Mutating a Minibinder Against a Staphylococcus GIY-YIG Protein

The target is a GIY-YIG domain-containing protein from Staphylococcus.

Target sequence: MLNLKQLYKEYKKEIEGIRNGPRFKLDKTTINTTISKEARGVYGLWHNNKLIYIGQSGMGKTQKLAQRVRQYTNKTDTGIKNMKEYLENNNIEYKELEFCYIEIEEKPLILIVETVLISYFQKAYPDSMVVNKKYLE

Starting binder sequence: MDEKIKKIFNRYFGPEYEKILKSKLEQTKNPSLEKKLFVVLVFKIAANRLKEDGYSQEEILDIMDEFINKVLQ

Predicted structure:
Amino acid sequence: MLNLKQLYKEYKKEIEGIRNGPRFKLDKTTINTTISKEARGVYGLWHNNKLIYIGQSGMGKTQKLAQRVRQYTNKTDTGIKNMKEYLENNNIEYKELEFCYIEIEEKPLILIVETVLISYFQKAYPDSMVVNKKYLE
Amino acid sequence: MDEKIKKIFNRYFGPEYEKILKSKLEQTKNPSLEKKLFVVLVFKIAANRLKEDGYSQEEILDIMDEFINKVLQ
Repeated sequence: MLNLKQLYKEYKKEIEGIRNGPRFKLDKTTINTTISKEARGVYGLWHNNKLIYIGQSGMGKTQKLAQRVRQYTNKTDTGIKNMKEYLENNNIEYKELEFCYIEIEEKPLILIVETVLISYFQKAYPDSMVVNKKYLE
Repeated sequence: MDEKIKKIFNRYFGPEYEKILKSKLEQTKNPSLEKKLFVVLVFKIAANRLKEDGYSQEEILDIMDEFINKVLQ
């Protein structure tokens, strides 16, 4: 039987990996020394100990997790528009952010885990999980 | 299944979506994976449309859970 409760139970390790896993300062040096160059999977962005965003990378040929997370350190990047708007509207600098991540090798699993994490954390942290404008963005 | 849920899913997936999904599940080597990928598709399309139509987050999750349970049993 498949339902959301079963999915949250099945992917509990990934949920806890985001919630309780290690977090790192959001800067280029830390990203480059922390995330393997070829890693793909899902990431979370945190501000003041509150999870604000879930995303993924590695579905395409070229962009992996490290490349995607580094985009958030570049204020002129067009691929982070929703986060940029949130930070500007709240007077938050990107250096105040932390990231966490989970490596996922299998591309279909990346999509499934991202969906599970977004749906779970939008319910669990409705006041901070505000940058995901749609369930899958 | 609730009539408004049926209207939403017929609109995005067509009136024969259950037949098409059943056929895919019978032909795949990994039905569990196909069900989960269908959940991804449901959230990407229907949940976002329900949000645009003014449903609350709790209502959307309940609708999605009911659809997933009834269609993917």

Every structure and outcome here is computed, with each effect judged from a predicted interface and none measured in the laboratory.

Round 1. Two binder mutations come together: phenylalanine 43 to isoleucine in helix 3, and isoleucine 68 to arginine in helix 4. Phe43 packs against target Leu4, Thr115, Ser119 and Tyr135, and Ile68 against target Leu2. Predicted binding is greatly reduced, and the starting design remains the incumbent. No reliable complex emerges. Losing the ring or placing a charge beside a leucine could each be responsible.

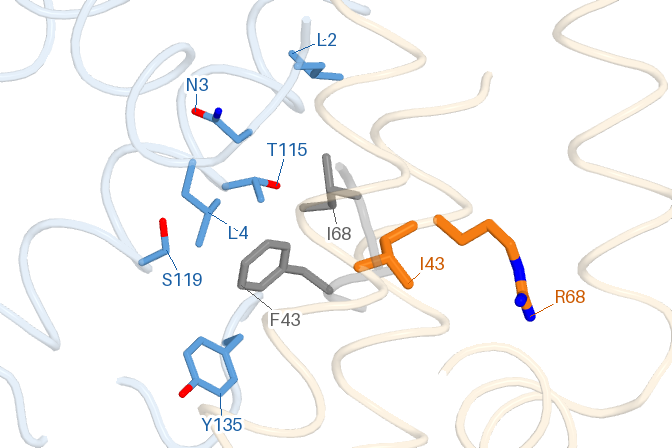
Phenylalanine 43 to isoleucine and isoleucine 68 to arginine, overlaid on the earlier pose near target Leu2, Leu4 and Tyr135, with old side chains gray, new ones orange and target residues blue. Dashes in these pictures mark polar contacts in a single prediction; the text goes by what most predictions agree on, which may be fewer bonds.

Round 2. The mutations are valine 39 to asparagine and aspartate 65 to tyrosine. Val39, in helix 3, touches target Leu7, while Asp65, in helix 4, hydrogen-bonds to the backbone of target Leu4. The variant scores far below the incumbent. Its placement is uncertain, but both changes plausibly cost something: asparagine is polar for a leucine contact, and tyrosine is bulky for a close approach to the backbone.

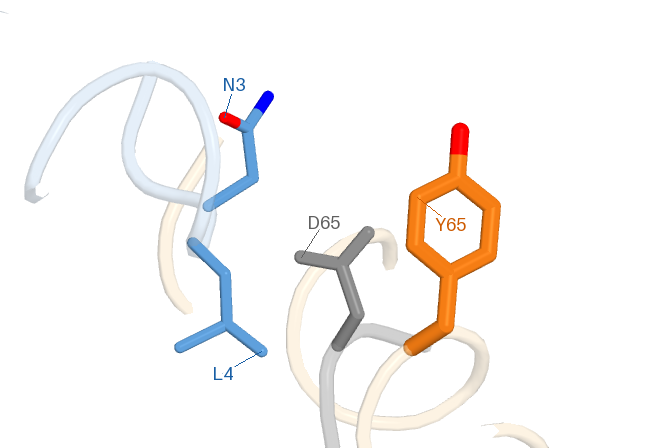
Aspartate 65 to tyrosine, overlaid on the earlier pose beside target Asn3 and Leu4.

Round 3. Helix 3 receives phenylalanine 43 to tyrosine and lysine 44 to arginine. Phe43 lies against target Leu4, Thr115, Ser119 and Tyr135, and Lys44 against target Leu136. The pair is predicted to strengthen binding, and this design becomes the incumbent. Tyr43 keeps the ring's contacts. Arg44 adds packing on target Leu111 and Thr115, a salt bridge to Glu114, and hydrogen bonds to Thr115 and the Leu136 backbone. Elsewhere, binder Val39 gains contacts while Asp65 and Leu72 lose theirs. Arginine's branched, charged tip is a likely contributor, although neither mutation is tested alone here.

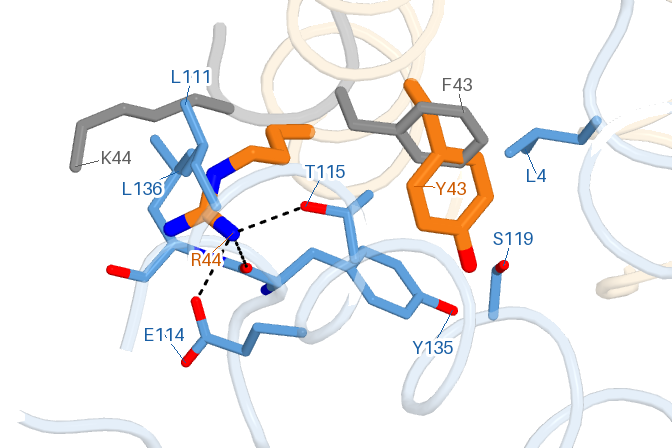
Phenylalanine 43 to tyrosine and lysine 44 to arginine, with target Leu4, Glu114, Thr115 and Leu136.

Round 4. Methionine 64 to valine alters a helix 4 residue that only grazes target Leu4. The design is predicted to bind much more tightly and takes over as the incumbent. Val64 has no persistent target contact, but binder Lys35 now reaches target Leu2, Lys51 hydrogen-bonds to target Gln122, and Glu58 meets target Lys123. The smaller side chain may let the helices settle more favorably, an indirect effect that its own contacts cannot establish.

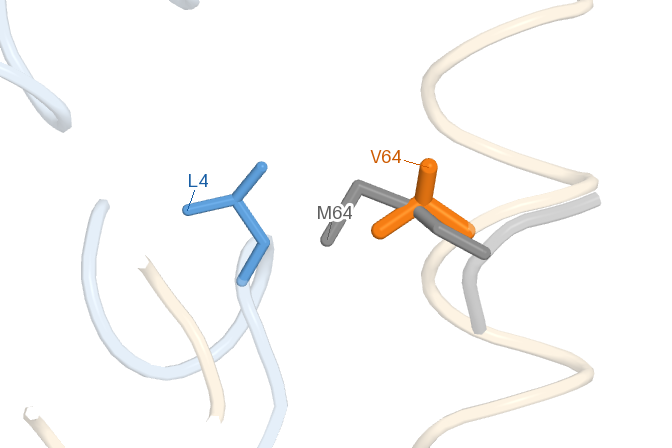
Methionine 64 to valine beside target Leu4.

Round 5. Arginine 44 to tyrosine is combined with glutamine 73 to phenylalanine. Arg44 holds the salt bridge to target Glu114 and a hydrogen bond to Thr115, whereas the terminal Gln73 just brushes target Met1. This variant is far inferior by the score and is discarded. It has no dependable pose. Tyrosine cannot form the salt bridge, making it the likelier cause, though Phe73 may contribute.

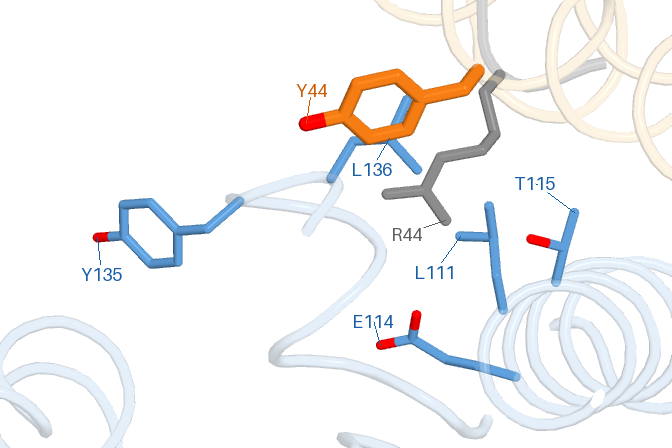
Arginine 44 to tyrosine near target Leu111, Glu114 and Thr115.

Round 6. The single mutation is lysine 36 to glutamine, in helix 3. Lys36 packs on target Leu2, Leu7 and Ile112, hydrogen-bonds to Tyr11 and forms a salt bridge with Glu10. Predicted binding is sharply reduced, so the incumbent stays. Gln36 preserves the packing and the hydrogen bond but loses the salt bridge, which suggests that the positive charge is what matters.

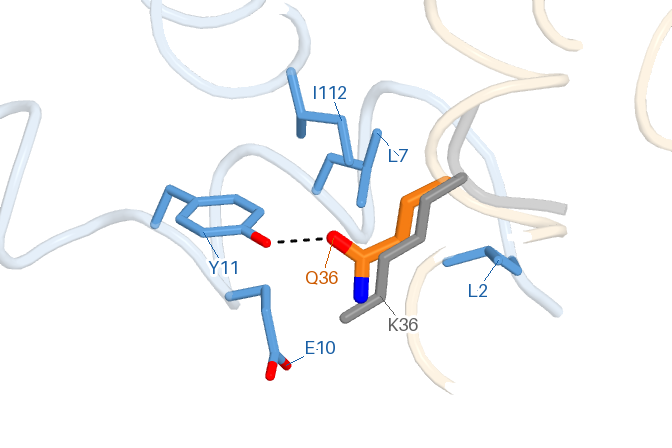
Lysine 36 to glutamine among target Leu7, Glu10, Tyr11 and Ile112.

Round 7. Valine 40 to leucine accompanies arginine 44 to lysine. Val40, in helix 3, sits against target Ile112 and Thr115, and Arg44 engages target Leu111, Glu114, Thr115 and Leu136. The variant scores far below the incumbent and cannot be placed with confidence. Since the starting design accommodates Lys44, crowding by the larger Leu40 is a reasonable suspicion, perhaps compounded by losing arginine's bonds.

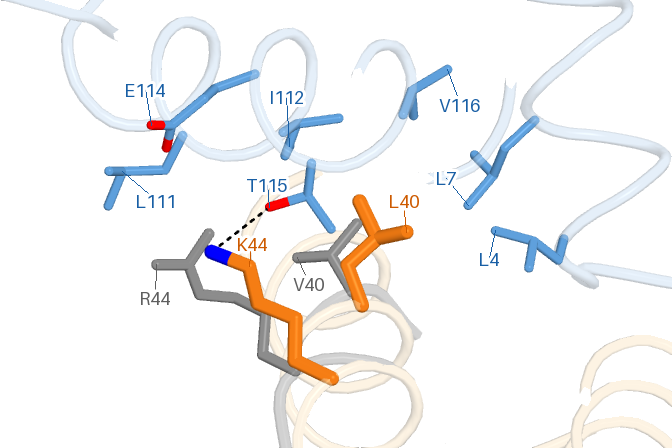
Arginine 44 to lysine and valine 40 to leucine near target Ile112, Glu114 and Thr115.

Round 8. Arginine 44 to leucine is tested alone, at the residue that bonds to target Glu114 and Thr115. The design is predicted to bind more weakly and is set aside. Leu44 touches only target Thr115. A shorter, nonpolar side chain apparently cannot replace arginine's combination of reach, charge and hydrogen bonding.

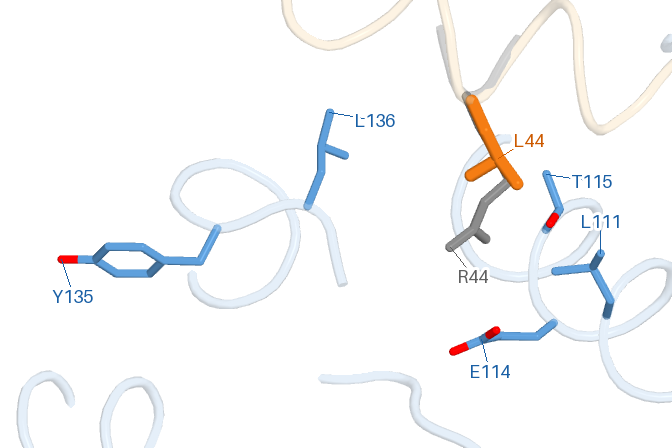
Arginine 44 to leucine near target Glu114, Thr115 and Leu136.

Round 9. The mutations are valine 40 to glycine and tyrosine 43 to histidine. Val40 contacts target Ile112 and Thr115; Tyr43 packs on target Leu4, Thr115 and Ser119 and here hydrogen-bonds to Gln122. Together they are predicted to weaken binding severely, and the incumbent is retained. No credible pose results. Both probably remove central packing, and glycine may also destabilize the helix.

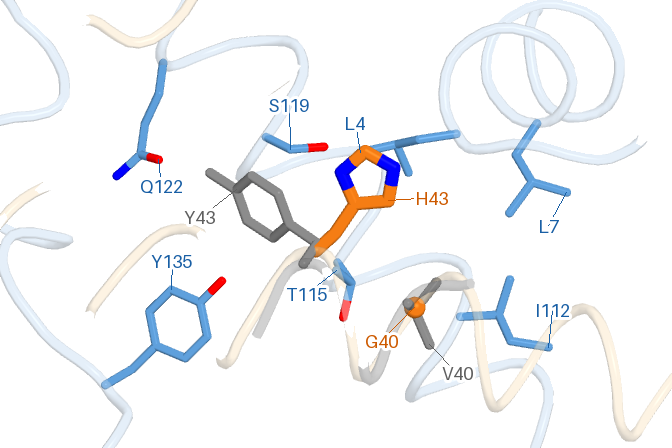
Tyrosine 43 to histidine and valine 40 to glycine, overlaid on the earlier pose near target Leu4, Ile112, Thr115 and Gln122.

Round 10. Leucine 50 to methionine, in helix 3, is paired with isoleucine 60 to alanine, in helix 4. Neither original residue consistently touches the target. The result scores far below the incumbent. The new residues also lack steady contacts, yet binder Val39 loses target Asn3, Leu4 and Leu7, while Tyr43 and Arg44 gain contacts. Altered packing within the binder might shift the interface, but the contacts leave the cause open.

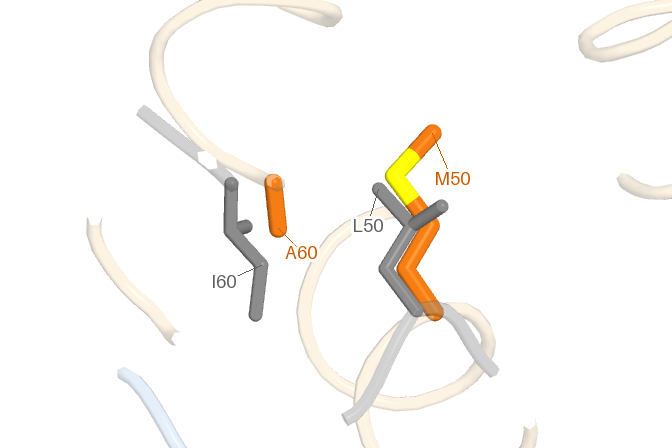
Isoleucine 60 to alanine and leucine 50 to methionine, with the old binder overlaid on the new pose and no target residue near enough to draw.

Round 11. Helix 3 takes lysine 35 to glutamate and lysine 36 to asparagine. Lys35 rests on target Leu2, and Lys36 pairs with target Glu10. The variant is far inferior by the score and is not kept. Glu35 still touches Leu2, and Asn36 hydrogen-bonds to target Glu10 and Tyr11, but the salt bridge is gone. As in round 6, neutral hydrogen bonding seems a poor substitute for charge, although Glu35 may share the blame.

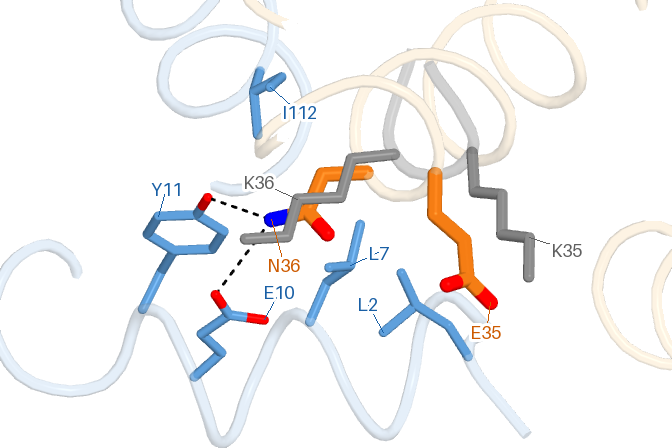
Lysine 36 to asparagine and lysine 35 to glutamate near target Leu2, Glu10 and Tyr11.

Round 12. Helix 4 takes aspartate 62 to lysine and asparagine 69 to threonine. Asp62 forms a salt bridge with target Lys5, while Asn69 touches target Met1 and hydrogen-bonds to Asn3. Predicted binding is much reduced, leaving the incumbent in place. Lys62 has no stable contact, and Thr69 barely reaches Met1. Two polar links to the target's N-terminus disappear, and Lys62 may also repel target Lys5.

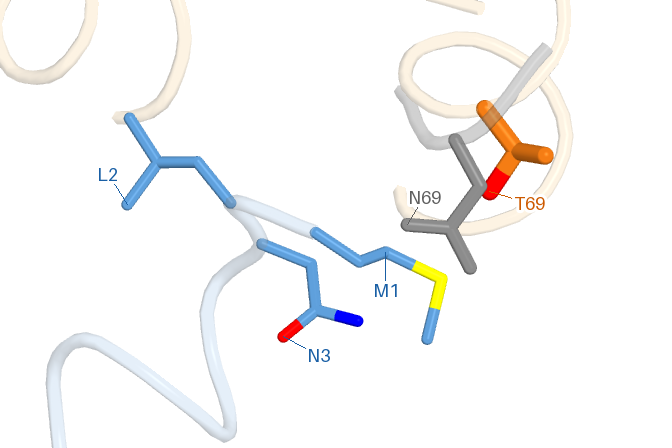
Asparagine 69 to threonine beside target Met1, Leu2 and Asn3.

Round 13. Alanine 46 to valine comes with leucine 61 to isoleucine. Ala46, in helix 3, has no steady target contact, and Leu61, in helix 4, packs on target Tyr8 and Lys123. The design is predicted to bind more tightly and becomes the incumbent. Val46 still lacks a lasting contact, but Ile61 adds target Leu4 and Lys5, and binder Val64 now touches Leu4 too. Branching nearer the backbone may help isoleucine fill this site.

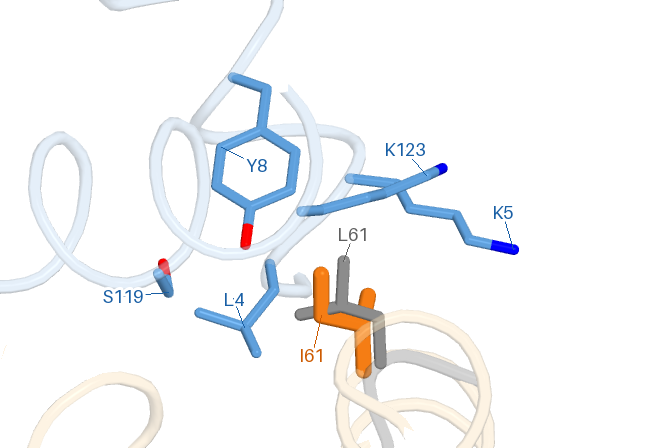
Leucine 61 to isoleucine among target Leu4, Lys5, Tyr8 and Lys123.

Round 14. Isoleucine 61 to leucine reverses one of those mutations while keeping Val46. Ile61 contacts target Leu4, Lys5, Tyr8 and Lys123. The reversal is predicted to weaken binding greatly, so Ile61 is carried forward. Leu61 reaches only Tyr8 and Lys123. Because the two side chains are isomers, this isolated change points to shape as the deciding property.

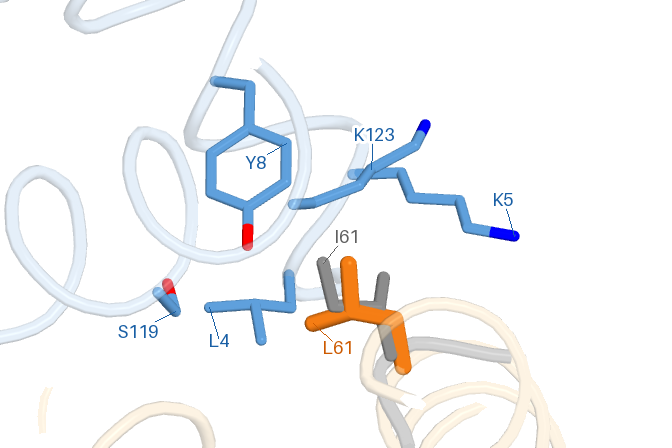
Isoleucine 61 to leucine among target Leu4, Lys5, Tyr8 and Lys123.

Round 15. The mutations are tyrosine 43 to lysine and aspartate 65 to lysine. Tyr43 packs on target Leu4, Thr115 and Ser119, and Asp65 now hydrogen-bonds to the backbone of target Leu4 and Lys5. The variant scores far below the incumbent, with no trustworthy pose. Lysine offers neither a flat ring nor an acceptor for backbone NH groups, so either replacement could account for this.

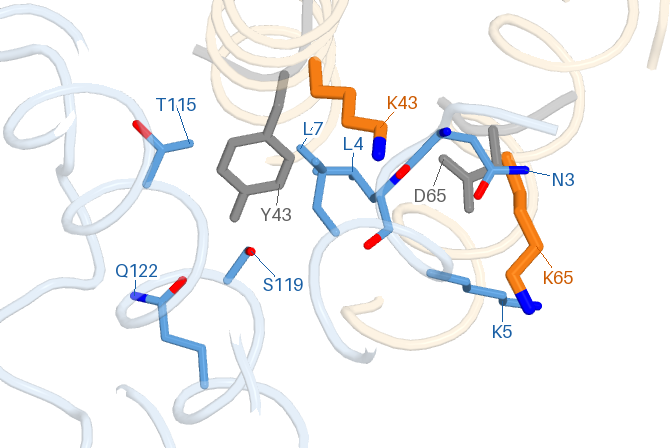
Tyrosine 43 to lysine and aspartate 65 to lysine, overlaid on the earlier pose near target Leu4, Lys5, Thr115 and Ser119.

Round 16. Helix 4 receives glutamine 57 to asparagine and glutamate 58 to proline. Gln57 hydrogen-bonds to the backbone of target Ser119 and packs on Gln122 and Lys123, the latter also touched by binder Glu58. The design is predicted to bind far more weakly and is dropped. Asn57 loses the backbone bond and Lys123, bonding to target Tyr135 instead, while Pro58 keeps its contact. Asparagine may be too short, and proline may strain the helix.

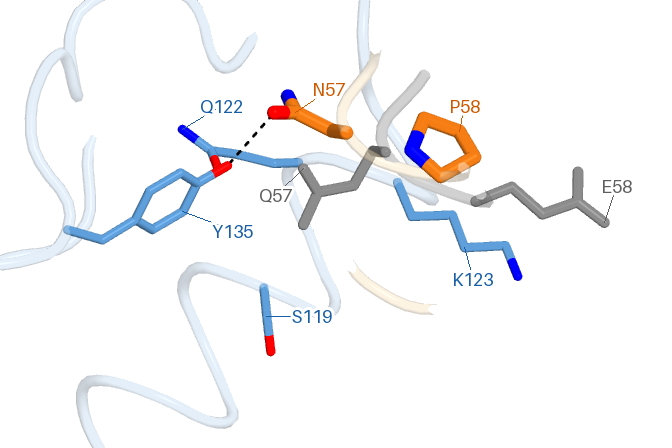
Glutamine 57 to asparagine and glutamate 58 to proline near target Ser119, Gln122, Lys123 and Tyr135.

The best design is that of round 13, carrying Tyr43, Arg44, Val46, Ile61 and Val64. Its interface is confidently modelled, and it scores far above the starting design.

Final binder sequence: MDEKIKKIFNRYFGPEYEKILKSKLEQTKNPSLEKKLFVVLVYRIVANRLKEDGYSQEEIIDIVDEFINKVLQ

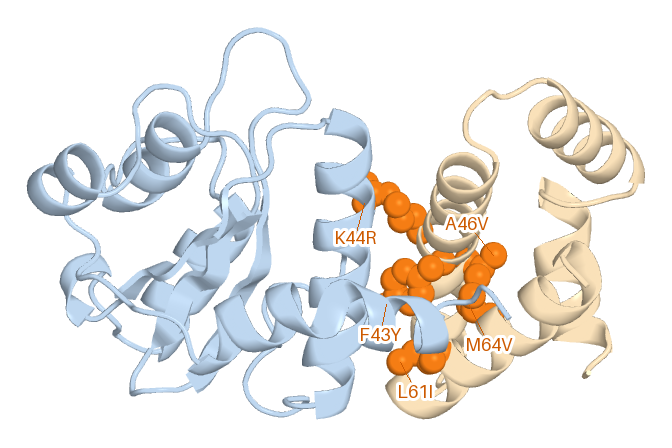
The final complex, with the target pale blue, the binder pale orange and side chains that differ from the start as orange spheres.

For this target, the predictions favor nonpolar packing flanked by matched charges on binder helices 3 and 4. Single mutations give the clearest evidence: lysine at 36 facing target Glu10, arginine at 44 facing target Glu114 and Thr115, isoleucine at 61 against target Leu4, Lys5, Tyr8 and Lys123, and valine over methionine at 64.

Paired mutations suggest, less firmly, keeping valines at 39 and 40 against target Leu7 and Ile112, and tyrosine or phenylalanine at 43 between target Leu4 and Thr115. They also support Asp62, Asp65 and Asn69 as polar partners for the target's N-terminus, and Gln57 for the target Ser119 backbone. The predictions argue against neutralizing 36 or 44, resizing 40, putting glycine or proline in these helices, and assuming that residues without target contacts, such as binder Leu50 and Ile60, are free to change.